Changing a minibinder's interface with a bacterial DUF1801 domain-containing protein

Target sequence: MALREIILEFDAEISEAWKYRMPFFLFRQKMFCYLWIDRKTRQPYIGIVEGGKLTHPALIRGSRARMKIIRIEPEKDIPIKTIYNVLEMAQRFYQ

Starting binder: DEEEEEKELAEEILTAIEIIEIRLDDLEEYMEDGEIDAEVIERMMEELEALLKELRQLAKGSGPGSDELKEIEEKFERLVERFRRNR

Co-folded model of the target and the binder:
């Protein structure tokens, strides 16, 4: 999946993990983000584990207590620069 | 430091609870979709049961997230009961 490669290319310290039967990405051995699909809209999204600490136009909280997501429109180009901006903000909460 | 490790564990438990809530919402949506095979739904239920057992072992019954964990365990049980009644 192209989103997987984009996330792995963001930082060499990011690694993949299969957690909670979901594709997770770790940064410095802590849960950083994950990939999932909204079943109603069928939109893929990137879940940002520390997203609750961030403010960014691309981040959506919805009903989540602690996390936020970036929705990916399947018919449009993947917004790599937007994704990387959010990931840069998020990684500041990791040692 | 033992206190820092406990805080990190609590954060992981709360994050895991929120992730499992996503999986429970998925299960409920699959149950409402008449085109999803019952075997798929049963496999999801088995996976969620295993995840909840692992989280319960990690949480050890008291501390941050124990009320939230109880709530998602009860939601899971209600969904399982609903599935078995309607099959």

All structures and effects on binding described here were computed, and none was measured.

1. The first step was D26N. Asp26, on the binder's first helix, hydrogen-bonded to target Trp36 and lay against target Arg39. Predicted binding weakened, so the starting design remained the parent sequence. Asn26 still reached Arg39 but lost the hydrogen bond. A carboxylate probably suited this spot better, being a stronger acceptor and complementing the arginine's charge.

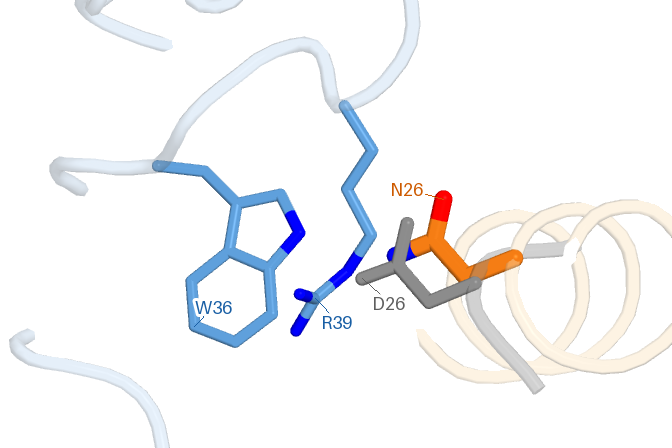
D26N beside target Trp36 and Arg39, with the old side chain gray, the new one orange and target residues blue. The close-ups each come from a single predicted structure, whose polar contacts are dashed; some don't hold up in repeat predictions, and the text doesn't count them.

2. D26R+E29Q changed the same aspartate along with Glu29, which rested on target Lys40. The model indicated greatly diminished binding, and both swaps were dropped. The binder could not be placed reliably. An arginine facing target Arg39 may have been repelled, although the two swaps were not separated.

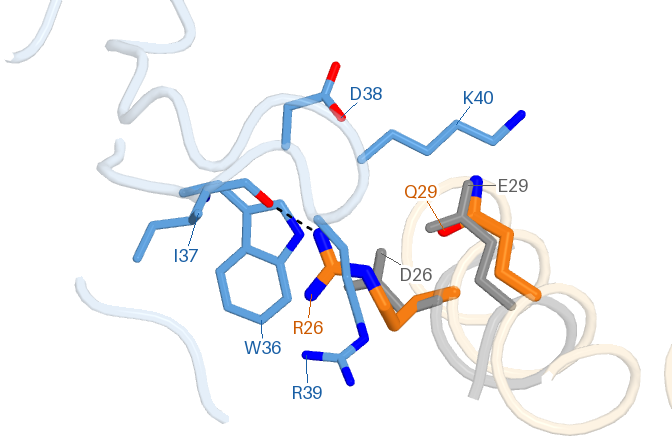
D26R+E29Q with target Trp36, Asp38, Arg39 and Lys40.

3. E18M+I22L altered the middle of the first helix. Glu18 lay along the target's Ala65–Arg66–Met67 loop and hydrogen-bonded to its backbone, while Ile22 grazed target Tyr34, Trp36 and Tyr45. Modelled affinity fell sharply, and the pair was discarded. No dependable pose emerged. Methionine could not have replaced those hydrogen bonds, but the altered branching at position 22 may also have mattered.

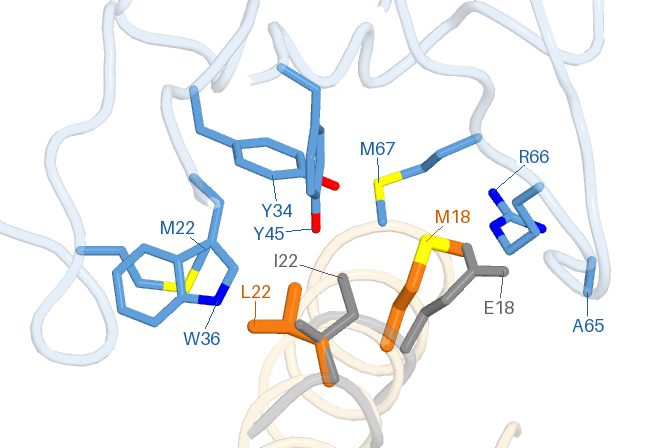
E18M+I22L laid onto the earlier design's pose, with target Tyr34, Trp36, Tyr45 and Ala65 to Met67.

4. E11A+E18H replaced both Glu11, which formed a salt bridge with target Arg66, and the loop-binding Glu18. Set against the parent sequence, the variant was predicted to bind about equally well, and it was not adopted. The binder shifted, bringing His18 against target Met31, Val49 and Met67, while Ala11 brushed target Gln29. New salt bridges, from binder Glu12 to target Lys19 and binder Glu21 to target Arg66, may have offset the lost contacts.

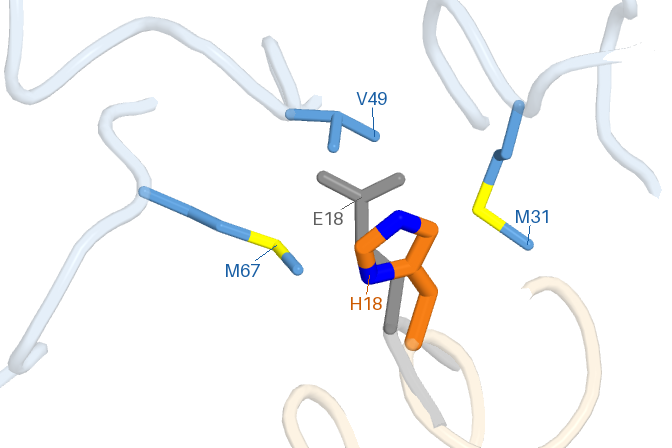
E18H with target Met31, Val49 and Met67, the old binder laid onto the new pose.

5. In Y30F+E47Y, the outgoing Tyr30 had leaned on and hydrogen-bonded to target Arg39, and Glu47, on the second helix, had rested on target Arg21. The model flagged this pair as probably looser, and it was left behind. Phe30, lacking the hydroxyl, hardly reached Arg39. Tyr47 contacted target Arg21 and Trp36, but binder Asp26 lost its bond to Trp36, and binder Arg23 moved its backbone bond from target Tyr20 to Ile37. The added ring may have disturbed this network, though either swap could have been responsible.

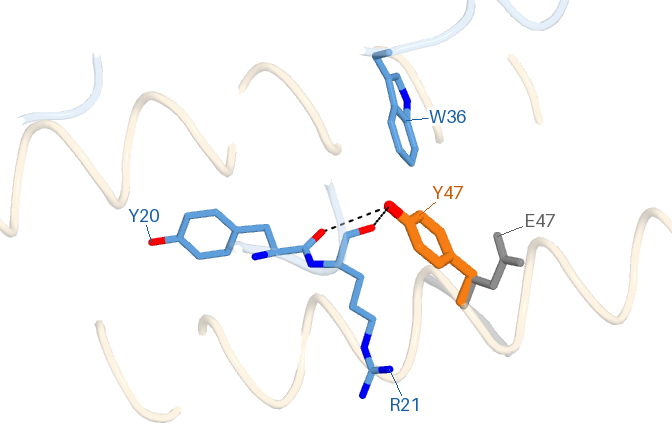
E47Y with target Tyr20, Arg21 and Trp36, the old binder laid onto the new pose.

6. E47I+A50E changed Glu47 and nearby Ala50, which made only glancing contact with target Arg21. Predicted binding grew stronger, and this variant became the parent sequence. Ile47 lay against Arg21, whereas Glu50 found no consistent partner. Isoleucine may have suited the nonpolar stem of the arginine, but neither swap was tested alone.

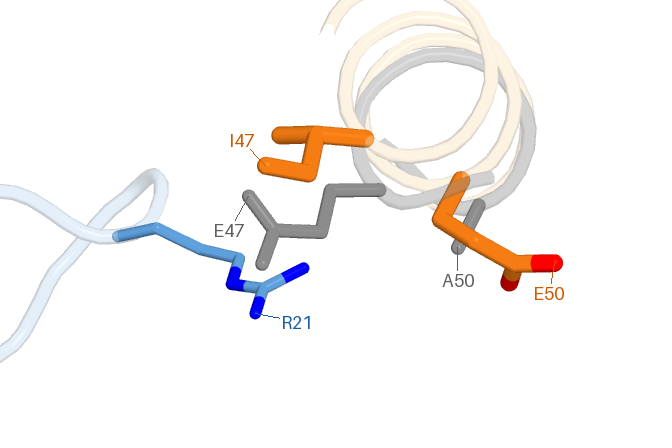
E47I+A50E beside target Arg21.

7. T15M+E18Y enlarged Thr15, which touched target Met31 and hydrogen-bonded to target Arg66, and Glu18, which held the adjoining loop backbone. According to the model, binding likely suffered badly, and neither swap was kept. The pose moved: Met15 met target Phe24, Tyr18 met target Met31, Val49 and Met67, and binder Ile19 left target Tyr34 and Met67. Together, the larger side chains probably pushed the helix out of its seat.

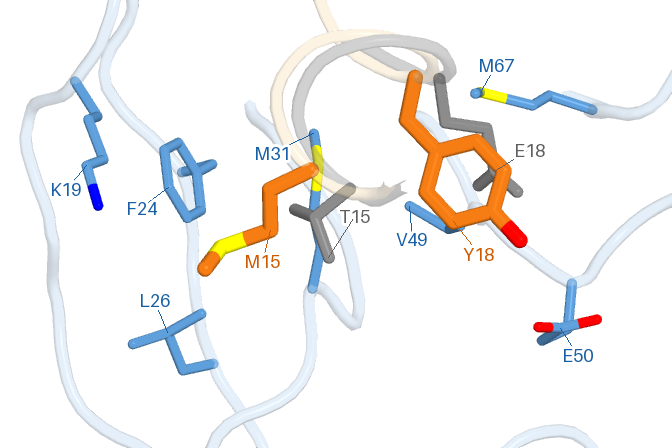
T15M+E18Y with target Phe24, Met31, Val49 and Met67, the old binder laid onto the new pose.

8. The next step was E29D+L51M. Glu29 rested on target Lys40, close to the like charge of target Asp38, and Leu51 lay against target Tyr20. Computed affinity declined, so the parent sequence stood. Met51 kept the tyrosine contact. Asp29 turned to target Arg39, which gained a salt bridge with binder Asp33 but lost its packing with binder Asp26. That exchange may have been unfavorable, though a cost from Met51 could not be excluded.

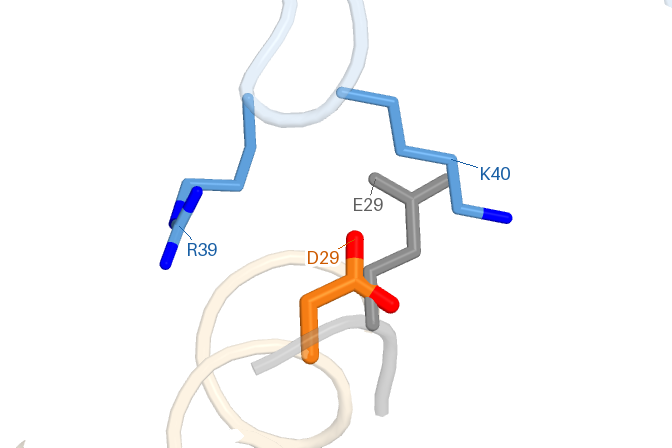
E29D near target Arg39 and Lys40.

9. E29V put a small hydrophobic residue in place of the same glutamate, between target Asp38 and Lys40. The variant was predicted to be a stronger binder and became the new parent sequence. Val29 nestled against target Arg39 and Lys40, while a distant salt bridge from binder Glu8 to target Lys30 disappeared. Valine probably helped by covering the hydrocarbon portions of these basic side chains and removing repulsion from Asp38.

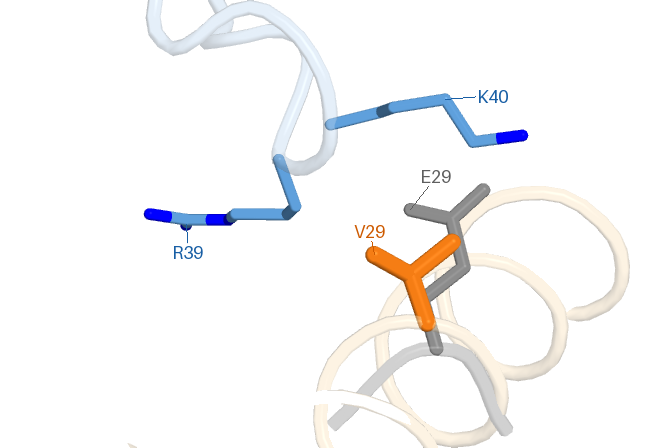
E29V near target Arg39 and Lys40.

10. R23N shortened Arg23, which hydrogen-bonded to the backbone of target Tyr20 and lay across target Met22 and Trp36. It was flagged as probably far looser and was rejected. The model found no convincing pose. Asparagine can donate hydrogen bonds, but it presumably lacked the reach and charge that suited arginine to this site.

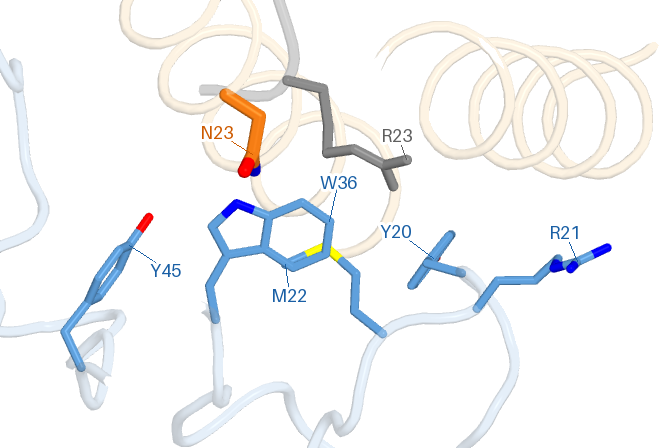
R23N with target Tyr20, Met22 and Trp36.

11. T15S+R23Y replaced that arginine together with Thr15, which now touched target Met31 and Met67 and bonded to target Arg66. Predicted binding dropped steeply, and the parent sequence was retained. The binder's placement was uncertain. Serine removed a methyl group and tyrosine replaced a flexible cation with a rigid ring, but this step alone could not apportion the loss.

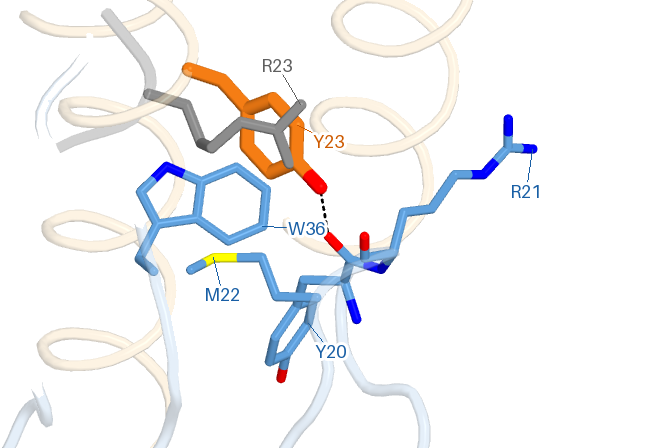
R23Y with target Tyr20, Arg21, Met22 and Trp36.

12. R23E reversed the charge of the residue spanning target Tyr20, Met22 and Trp36. The model suggested much poorer binding, and the swap was set aside. Again there was no trustworthy pose. Glutamate cannot donate a hydrogen bond to a backbone carbonyl, and it was probably a worse partner than a cation for the tryptophan ring.

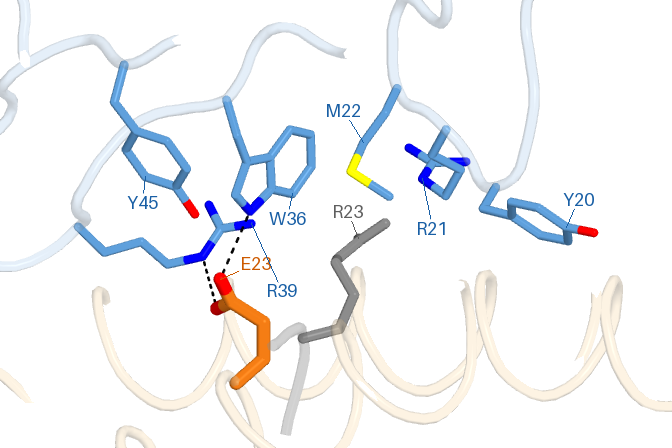
R23E with target Tyr20, Met22, Trp36 and Arg39.

13. V29D returned an acid to the position where valine contacted target Arg39 and Lys40. Per the model, affinity probably fell, so Val29 stayed. Asp29 only skimmed those residues, and the return of the salt bridge between binder Glu8 and target Lys30 did not compensate. Nonpolar contact seemed more useful here than an opposite charge.

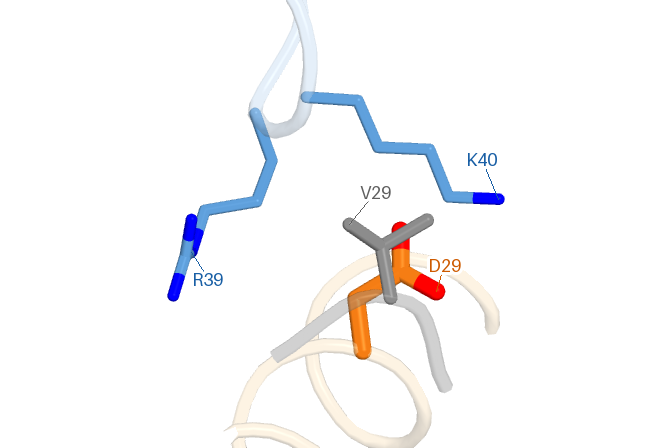
V29D near target Arg39 and Lys40.

14. T15S by itself trimmed the threonine that met target Met31, Arg66 and Met67. The variant was a roughly equivalent binder in the prediction and was not carried forward. Ser15 made only light contact with those residues and target Val49. Threonine's closer fit apparently contributed little, which pointed to R23Y as the main liability in step 11.

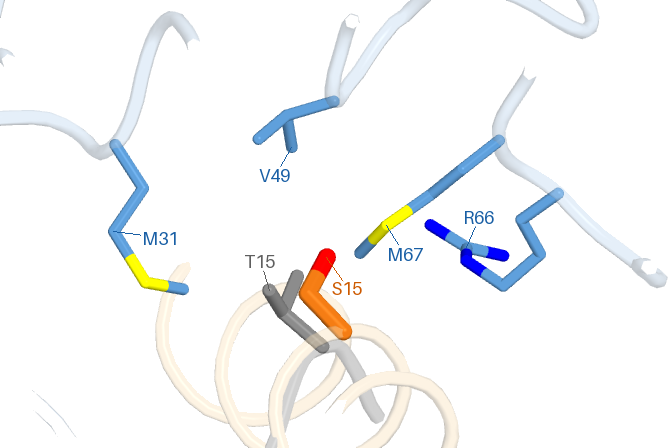
T15S with target Met31, Val49, Arg66 and Met67.

15. E50Q neutralized Glu50, which in the current parent sequence formed a salt bridge with target Arg21. It was flagged as probably indistinguishable in binding, and Glu50 remained. Gln50 scarcely touched the arginine. The bridge thus seemed dispensable, hinting that Ile47 had mattered more in step 6.

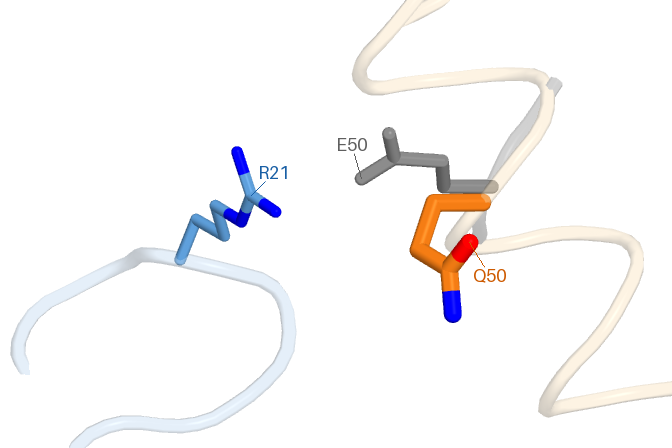
E50Q beside target Arg21.

16. R23Y+V29D removed both the arginine at target Tyr20, Met22 and Trp36 and the valine at target Arg39 and Lys40. Predicted binding shrank greatly, and the pair was abandoned. Yet Tyr23 kept the packing and bonded to the backbone of Tyr20 and Arg21, while Asp29 formed a salt bridge with Lys40. These contacts did not explain the result. Since V29D alone had cost less, losing arginine probably deepened the decline.

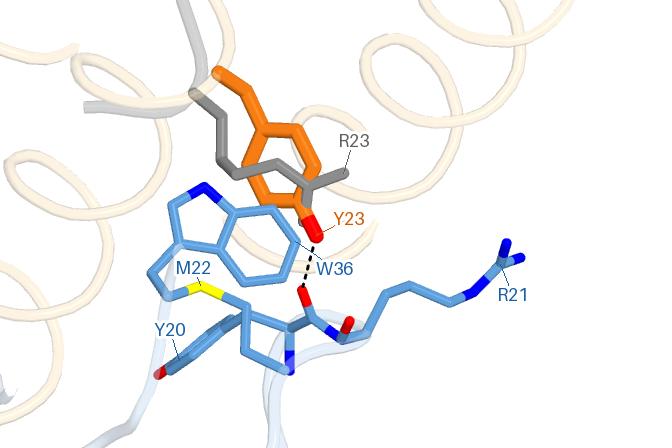
R23Y with target Tyr20, Arg21, Met22 and Trp36.

17. R23V placed a short, branched side chain where arginine reached the backbone of target Tyr20 and covered target Met22 and Trp36. The model pointed to far weaker binding, and Arg23 was kept. No reliable pose was found. With polar, acidic, aromatic and aliphatic replacements all faring poorly, the site likely needed arginine's combination of length, charge and hydrogen bonding.

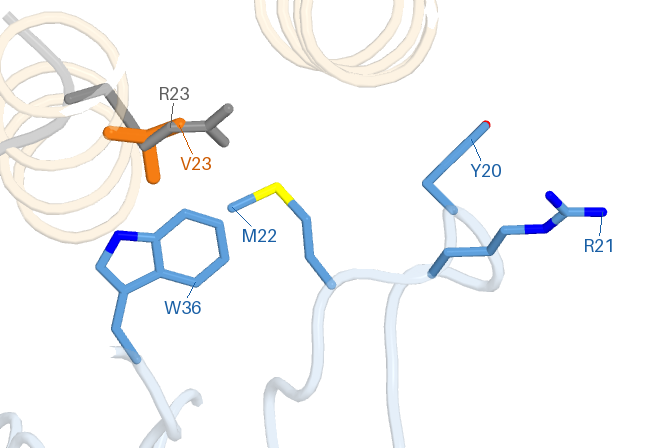
R23V with target Tyr20, Arg21, Met22 and Trp36.

The best design came from step 9 and carried E29V+E47I+A50E. It was predicted to bind far better than the starting design, with a confidently modelled interface.

Final binder: DEEEEEKELAEEILTAIEIIEIRLDDLEVYMEDGEIDAEVIERMMEILEELLKELRQLAKGSGPGSDELKEIEEKFERLVERFRRNR

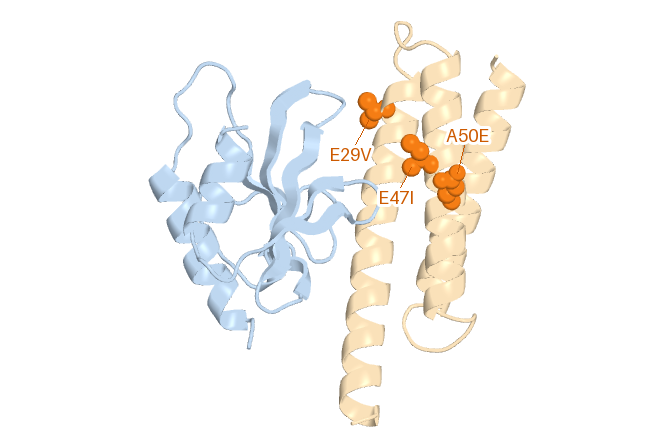
The whole final complex, with the target pale blue, the binder pale orange and side chains that differ from the start as orange spheres.

The predictions favored a binder whose first helix carried most of the interface. Arg23, reaching target Tyr20, Met22 and Trp36, accepted none of the replacements tried, and Asp26 was preferred beside target Trp36 and Arg39. Ile19, never varied, lay among target Tyr20, Met22, Phe24, Tyr34 and Met67. Glu18 held the backbone of the target's Ala65–Met67 loop, although a shifted pose with His18 and Ala11 did about as well. Binder position 15 accepted threonine or serine.

Near the target's basic residues, the predictions favored nonpolar packing: Val29 against Arg39 and Lys40, and, less certainly, Ile47 against Arg21. Binder Tyr30 and Leu51 added contacts with target Arg39 and Tyr20, while position 50 did not need its charge. They argued against replacing Arg23 or Asp26, placing an acid at position 29, or enlarging positions 15 and 18 together.